# Fitting a helical minibinder to an Immunity protein 35 domain

This site asks a binder to do two kinds of chemistry side by side: cover aromatic rings on a loop and its neighbouring strands, and satisfy the aspartates and arginine around them. Covering nonpolar surface is generally favourable, while stripping water from a charge is costly unless that charge gets a partner. The target is an Immunity protein 35 domain-containing protein, possibly just one domain of it, and the binder is a helical miniprotein of 63 residues. Every structure and binding effect here is computed, not measured.

Target sequence: MNQALLHEIAKRNGFIVALFSDHPDFFSSWSLRVTKSNTTYMIDNDGRNGWLILHKETSPNKYQELDKKTSHTMNNNEKANICEIWLQTISS

Starting binder: SLLSPYEPELQWALERLRRRGPGYAPNLLIAFRELLEKNGVSEEDIEIIMPVVRRRVRAVLAQ

Folding the sequences together gives this model.
């Protein structure tokens, strides 16, 4: 996944990227941690099982799943589009 | 140790386990074994590594 693309998507929706963790050798998996208004969200791409998952941090190291999409057939641009839809929804 | 080259990936997988919950543990173990296989780790070495990984998973689930 292109880190610059995810940073741009986060920035234009008013989020700060706190961490991007890229794991190309672990089935092209990655994680994106973003923050807005003192709230932290985590987007996980599970490359092995084909899930793209949005979580909200509810307390330190505790997360609530907000949404989940099957991603087996998605390319990186399609995954980035889902990320943007999620961040736009949170921002609205 | 035999696990050291893969410690970053294990740490990340354990963080995902904390987010996904106990039901993710079987998938984590399968995925980590496949990572070792993909990297050419022998079956003998995998059988040494995987008990250590299982202990790390149990420790996270006990928190």
């Amino acid at each position: 996944m292109n880190q610059a693309l995810l940073h741009e998507i986060a920035k234009r929706n008013g989020f700060i990227v706190a961490l991007f963790s890229d794991h190309p050798d672990f089935f092209s998996s990655w994680s994106l941690r973003v923050t807005k208004s003192n709230t932290t969200y985590m987007i996980d791409n599970d490359g092995r099982n084909g899930w793209l998952i949005l979580h909200k941090e509810t307390s330190p190291n505790k997360y609530q799943e907000l949404d989940k999409k099957t991603s087996h057939t998605m390319n990186n641009n399609e995954k980035a589009n889902i990320c943007e839809i999620w961040l736009q929804t949170i921002s609205s | 140790s035999l696990l050291s080259p893969y410690e970053p990936e294990l740490q990340w997988a354990l963080e995902r386990l904390r987010r996904r919950g106990p039901g993710y543990a079987p998938n984590l173990l399968i995925a980590f074994r496949e990572l070792l296989e993909k990297n050419g780790v022998s079956e003998e070495d995998i059988e040494i590594i995987m008990p250590v990984v299982r202990r790390r998973v149990r420790a996270v689930l006990a928190q």

Each candidate is made from, and compared with, the working design, meaning the best one so far. Mutations are always in the binder.

## The helices facing target Phe26 and Arg48

The first candidate combines Tyr24→Arg and Glu34→Asp on helix 2. Tyr24 only grazes target Asp46 and Asn49, while Glu34 forms a salt bridge with target Arg48. By the model, this variant is far less likely to bind, and it has no reliable pose. The shorter aspartate may fall short of Arg48, though the new arginine could also be responsible.

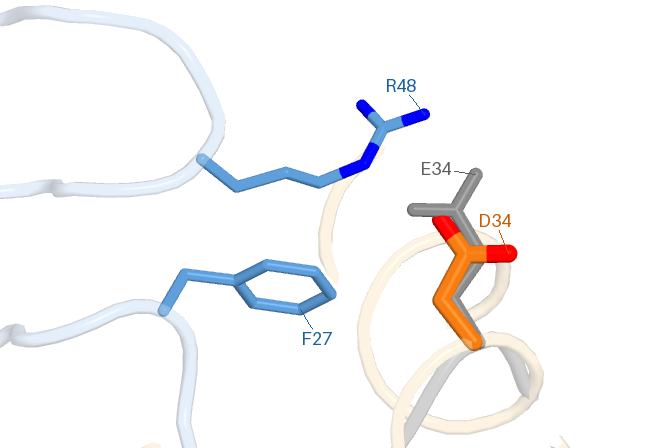
Glu34→Asp overlaid on the earlier pose, with the old side chain gray, the new one orange, and target Phe27 and Arg48 blue. Each close-up shows one of several predicted models, with close polar atoms joined by dashes; the text counts only contacts that most of the models share.

Next come Trp12→Ser and Arg16→His on helix 1. Trp12 lies against target His23, Phe26, Ser29 and Trp30 and hydrogen-bonds to Ser31, and Arg16 pairs with target Asp46. Predicted binding becomes much less likely, with no clear placement on the target. Giving up a large ring and a positive charge together probably removes much of this helix's grip.

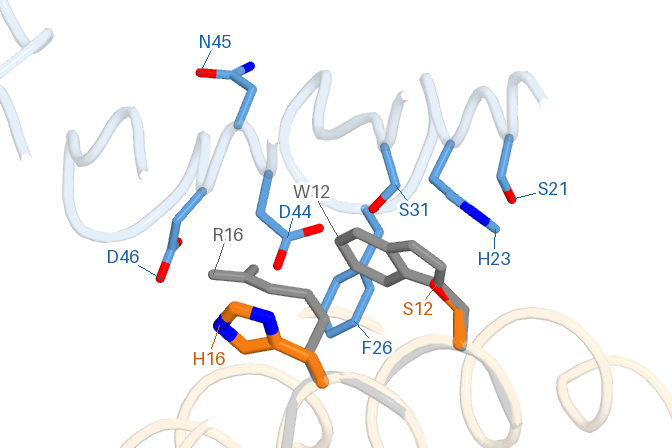
Trp12→Ser and Arg16→His laid onto the earlier pose, near target His23, Phe26 and Asp46.

Another candidate pairs Trp12→Ser with Glu34→Tyr, changing the ring beside target Phe26 and the partner of target Arg48. The model rates it far less likely to bind and cannot settle on a complex. Keeping Arg16 is evidently not enough, although the two mutations' costs cannot be separated.

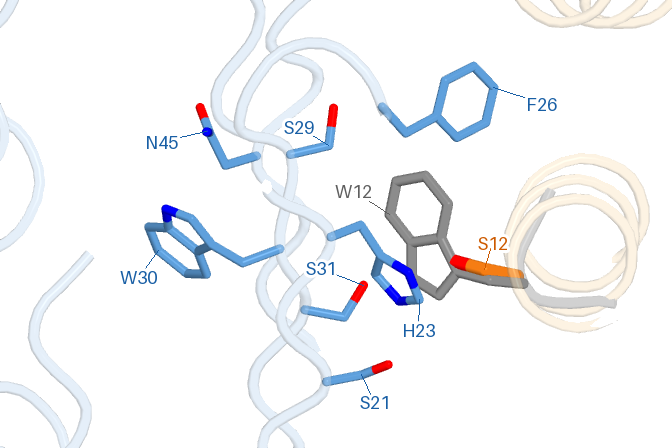
Trp12→Ser on the earlier pose, among target His23, Phe26, Trp30 and Ser31.

Glu9→Met and Ala31→His alter one residue on each helix, both touching target Phe26. The computed chance of binding drops steeply, and no dependable pose emerges. Histidine may be too bulky for the space alanine occupies, or the glutamate may be missed.

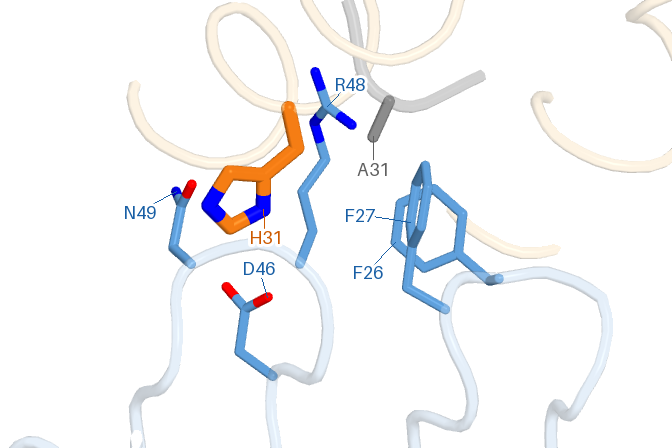
Ala31→His beside target Phe26, Phe27 and Arg48.

Glu34→Leu, on its own, replaces the acid that bridges to target Arg48. It leaves the design far less likely to bind in the model, without a trustworthy pose. A single mutation ties the effect to position 34. Leucine suits helices well, so the likelier explanation is that Arg48 loses its countercharge, which may also have hurt the aspartate and tyrosine variants.

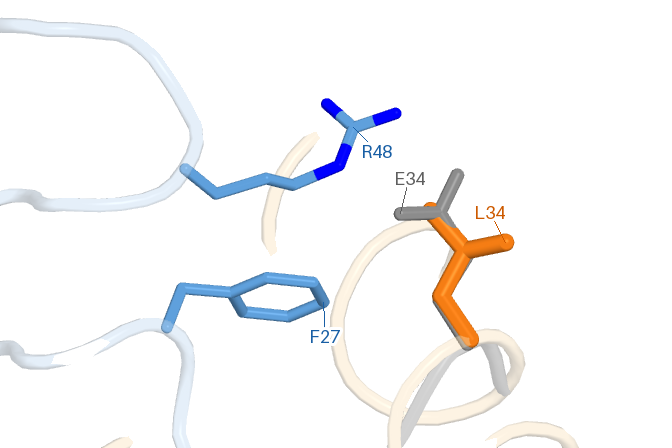
Glu34→Leu superimposed on the earlier pose, facing target Phe27 and Arg48.

Leu35→Val shortens a helix 2 side chain resting on target Phe26. The model finds this candidate about as likely to bind as the starting design, which stays in place. Valine still reaches Phe26, while binder Glu9 loses its contact with that ring. Leucine's exact shape seems unimportant here.

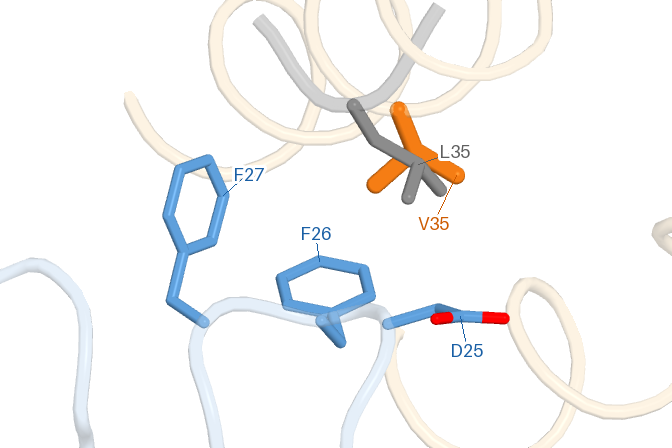
Leu35→Val next to target Asp25, Phe26 and Phe27.

## Helix 1 and the target's strands

Glu9→Met now appears with Arg19→Gln. Glu9 touches target Phe26, and Arg19 stretches over target Met42, His55 and Tyr63 while forming a salt bridge with Asp44. Binding is predicted to be far less likely, and the pose is uncertain. Glutamine lacks arginine's reach and charge, which offers a reason, but Met9 has now featured in two poor candidates and may share the blame.

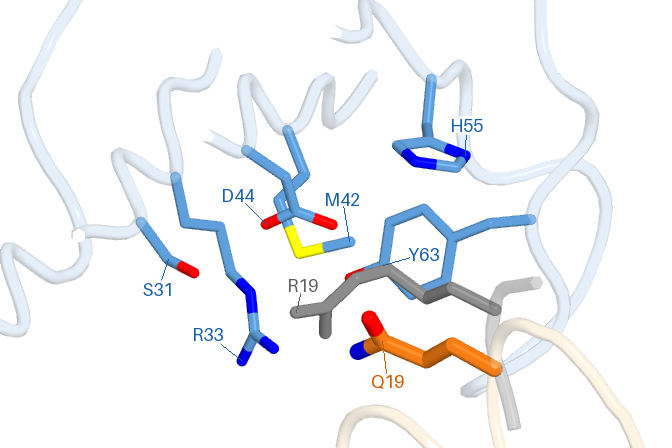
Arg19→Gln with target Met42, Asp44, His55 and Tyr63.

Glu9→Ala and Trp12→Phe shrink two neighbours of target Phe26, the tryptophan also touching target His23 and the stretch from Ser29 to Ser31. This candidate is far more likely to bind, by the model, and becomes the working design. Phe12 gives up the hydrogen bond but keeps the other contacts and adds packing against target Ser21 and Ser31. Ala9 merely brushes target His23 and Phe26. Meanwhile binder Arg16 gains a hydrogen bond to target Ser29 and a closely packed salt bridge with Asp44. The smaller ring may let helix 1 seat better, although neither mutation is tested alone.

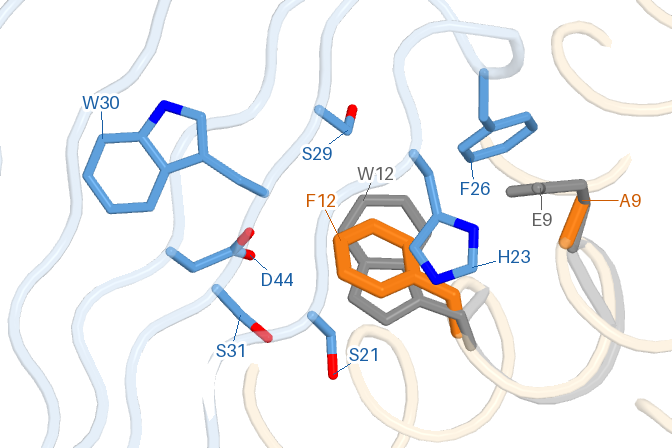
Trp12→Phe and Glu9→Ala amid target Ser21, His23, Phe26, Ser29 and Ser31.

From there, Phe12→Leu swaps the ring lying against the strands for a branched chain, and Ala31→Tyr enlarges a contact with target Phe26. The modelled likelihood of binding falls sharply, with no convincing complex. Leucine may fit poorly where a flat ring sat, and tyrosine may crowd the target's loop.

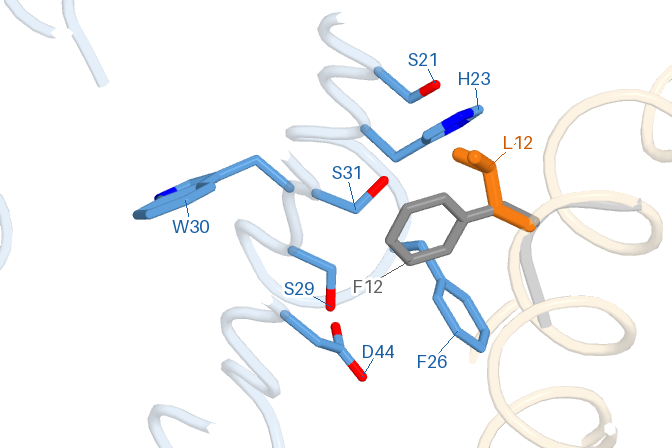
Phe12→Leu placed on the earlier pose, by target His23, Phe26 and Trp30.

Phe12→Tyr and Leu35→Lys add a hydroxyl and a charge, respectively, at two positions that cover target Phe26. According to the model, the pair makes binding much less likely and leaves the pose unresolved. Either polar group might end up shielded from water without a partner.

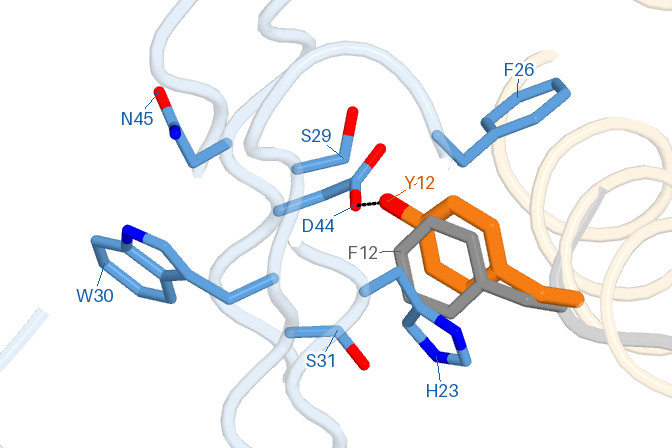
Phe12→Tyr near target His23, Phe26, Ser29 and Ser31.

## Around the loop from target Asp25 to Phe27

Leu35→Phe changes only the leucine that rests on target Phe26. The result is more likely to bind in the model, so Phe35 joins Ala9 and Phe12 in the working design. The new ring spans target Asp25, Phe26 and Phe27, while binder Ala31 loosens its contact with Phe26. Broader coverage of the loop probably explains the gain, and fits the tie between leucine and valine, which each reach only Phe26.

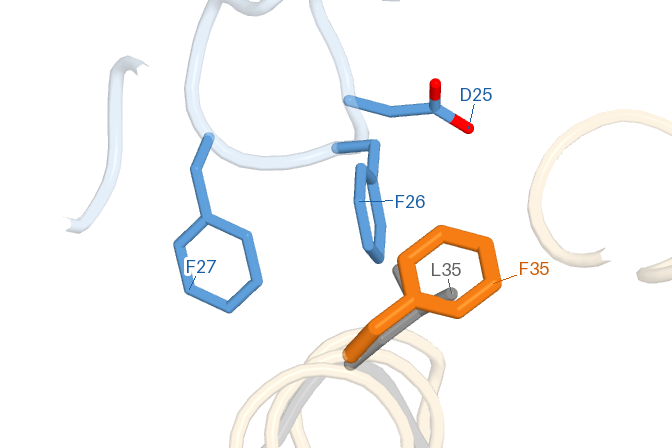
Leu35→Phe alongside target Asp25, Phe26 and Phe27.

Pro8→Thr and Ala31→Trp involve two light contacts: Pro8 skims target His23, and Ala31 now just reaches target Phe26, Phe27 and Arg48. The model judges binding far less likely and offers no firm pose. A light contact need not mean spare room, and tryptophan may simply not fit. Replacing proline could also alter the beginning of helix 1.

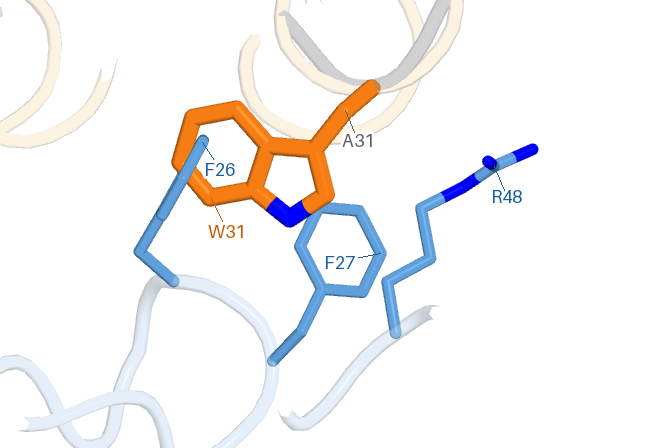
Ala31→Trp overlaid on the earlier pose, with target Phe26, Phe27 and Arg48.

The same Ala31→Trp beside the loop is then combined with Phe12→His, at the ring nestled between target Phe26 and the strands. This too is far less likely to bind by the model's estimate, and it cannot be placed with confidence. Histidine is flat but smaller and more polar than phenylalanine. That may matter, though Trp31 could account for the result by itself.

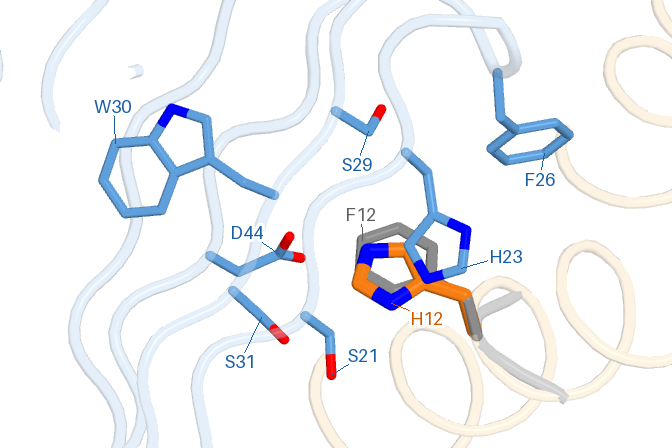
Phe12→His on the earlier pose, surrounded by target Ser21, His23, Phe26 and Trp30.

## The target's aspartates and the rings beside them

Arg20→Gln neutralizes a helix 1 residue that pairs with target Asp46 and leans on Ile53. Binding becomes less likely in the prediction. Gln20 keeps the Ile53 contact but loses the salt bridge, and binder Arg16 also lets go of target Ser29 and Asp44. The arginines appear to work as a network, with Arg20 helping to position its neighbour one turn away.

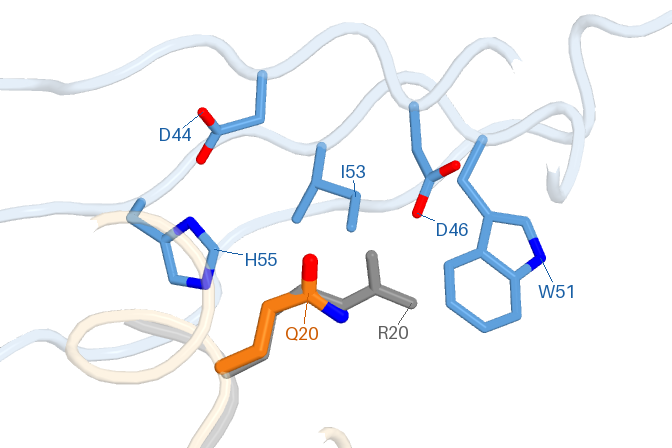
Arg20→Gln near target Asp44, Asp46 and Ile53.

Phe12→Met and Phe32→Ile replace two binder rings, the first in broad contact with the strands and target Phe26, the second hardly touching Phe26. The candidate comes out far less likely to bind, and the model finds no credible pose. Flexible methionine may be a poor substitute for a rigid ring. Phe32 might support the binder's own fold, which the interface contacts cannot reveal.

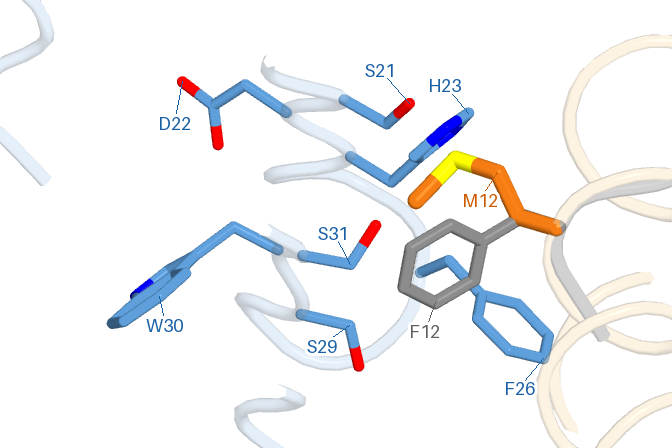
Phe12→Met laid onto the earlier pose, beside target His23, Phe26 and Trp30.

Ala9→His and Lys38→Met come next. In the current working design, Ala9 sits against target Phe26 and Lys38 grazes target Phe27. The predicted chance of binding is much lower, again without a well-defined complex. These modest contacts do not readily explain so large a loss, though crowding by histidine or the removal of a positive charge near target Asp25 could contribute.

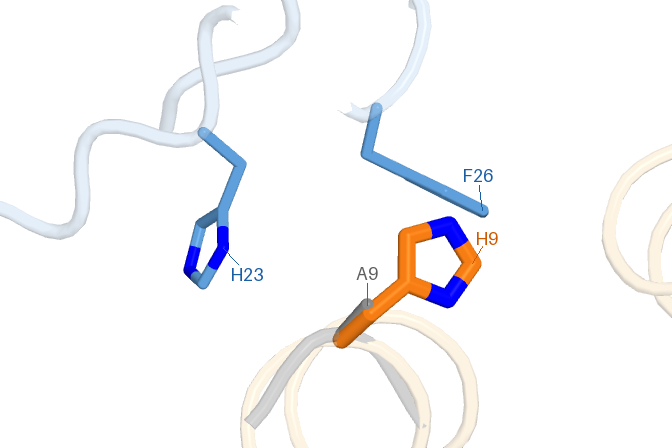
Ala9→His superimposed on the earlier pose, with target His23 and Phe26.

Ala9→Glu returns the starting residue to its place by target Phe26, and Asn39→Lys changes a helix 2 residue with no steady target contact. The model considers this candidate more likely to bind, and both mutations enter the working design. Glu9 lies against target His23 and Phe26 and hydrogen-bonds to His23, while Lys39 forms a salt bridge with target Asp25. Either polar pairing could supply the gain. Glutamate's return also suggests that Ala9 was not essential to the earlier improvement.

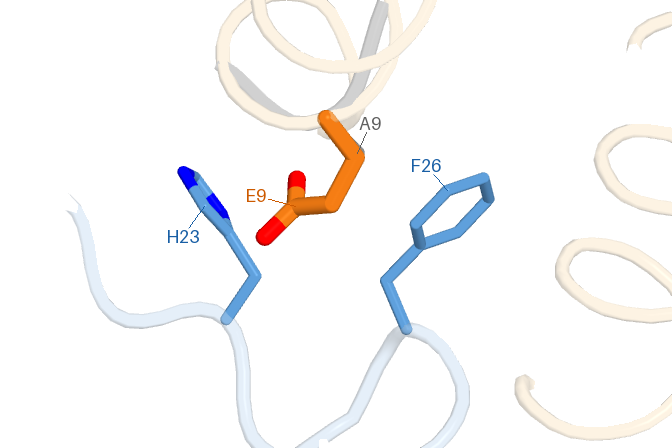
Ala9→Glu next to target His23 and Phe26.

Arg16→Lys and Phe35→Leu each keep the general character of a side chain. Arg16 bridges target Asp44 and Asp46 and hydrogen-bonds to Ser29 and the Asn45 backbone, while Phe35 covers target Asp25 through Phe27. Together the mutations make binding far less likely, by the model. Lys16 keeps only the Asp46 bridge, and Leu35 touches only Phe26. Binder Glu9 and Phe12 lose target His23 and Ser21, respectively, and binder Arg19 ends up near the like-charged target Arg33. Added packing by binder Ala31 and Lys39 does not compensate. Undoing Leu35→Phe probably explains part of the loss, and lysine's single amino group seems unable to replace arginine's several hydrogen-bond donors.

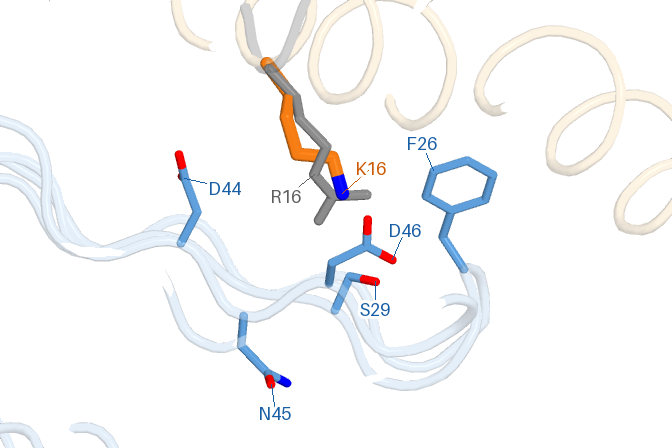
Arg16→Lys among target Ser29, Asp44, Asn45 and Asp46.

## The whole interface

The best design overall differs from the start by Trp12→Phe, Leu35→Phe and Asn39→Lys. By the model it is far more likely to bind than the starting binder, and its interface is predicted with confidence.

Final binder: SLLSPYEPELQFALERLRRRGPGYAPNLLIAFREFLEKKGVSEEDIEIIMPVVRRRVRAVLAQ

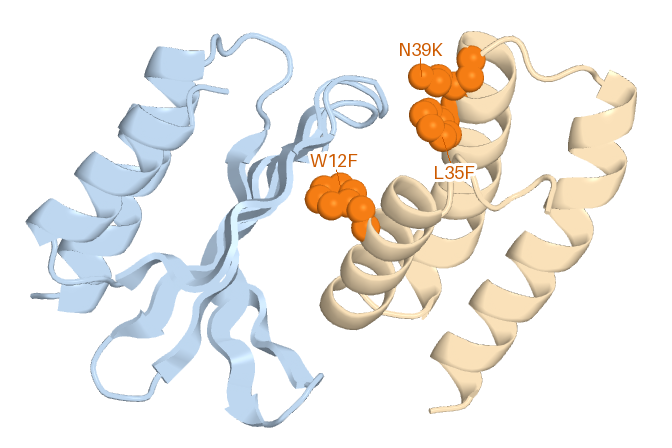
The final complex, with the target pale blue, the binder pale orange, and side chains that differ from the start as orange spheres.

The predictions favor a nonpolar centre built around target Phe26. Phenylalanine at binder position 12 lies between that ring and the strands, Ala13 sits close by, and phenylalanine at 35 covers the loop more fully than leucine or valine. Alanine is the safest choice at 31, since every larger residue tried there belongs to a poor candidate, though always with a second mutation.

Around that centre, they favor matched charges. Binder Arg16, Arg19 and Arg20 engage target Asp44 and Asp46, with the latter two arginines also lying across the strands. On helix 2, Glu34 pairs with target Arg48, Lys39 pairs with target Asp25, and Lys38 rests on target Phe27. Binder Glu9 adds a hydrogen bond to target His23.

The clearest things to avoid are neutralizing binder Glu34 or Arg20, each supported by a single mutation. Paired mutations also argue, less directly, against small, aliphatic or more polar replacements for Phe12, a charge at 35, methionine or histidine at 9, and shorter substitutes for Arg16 or Arg19.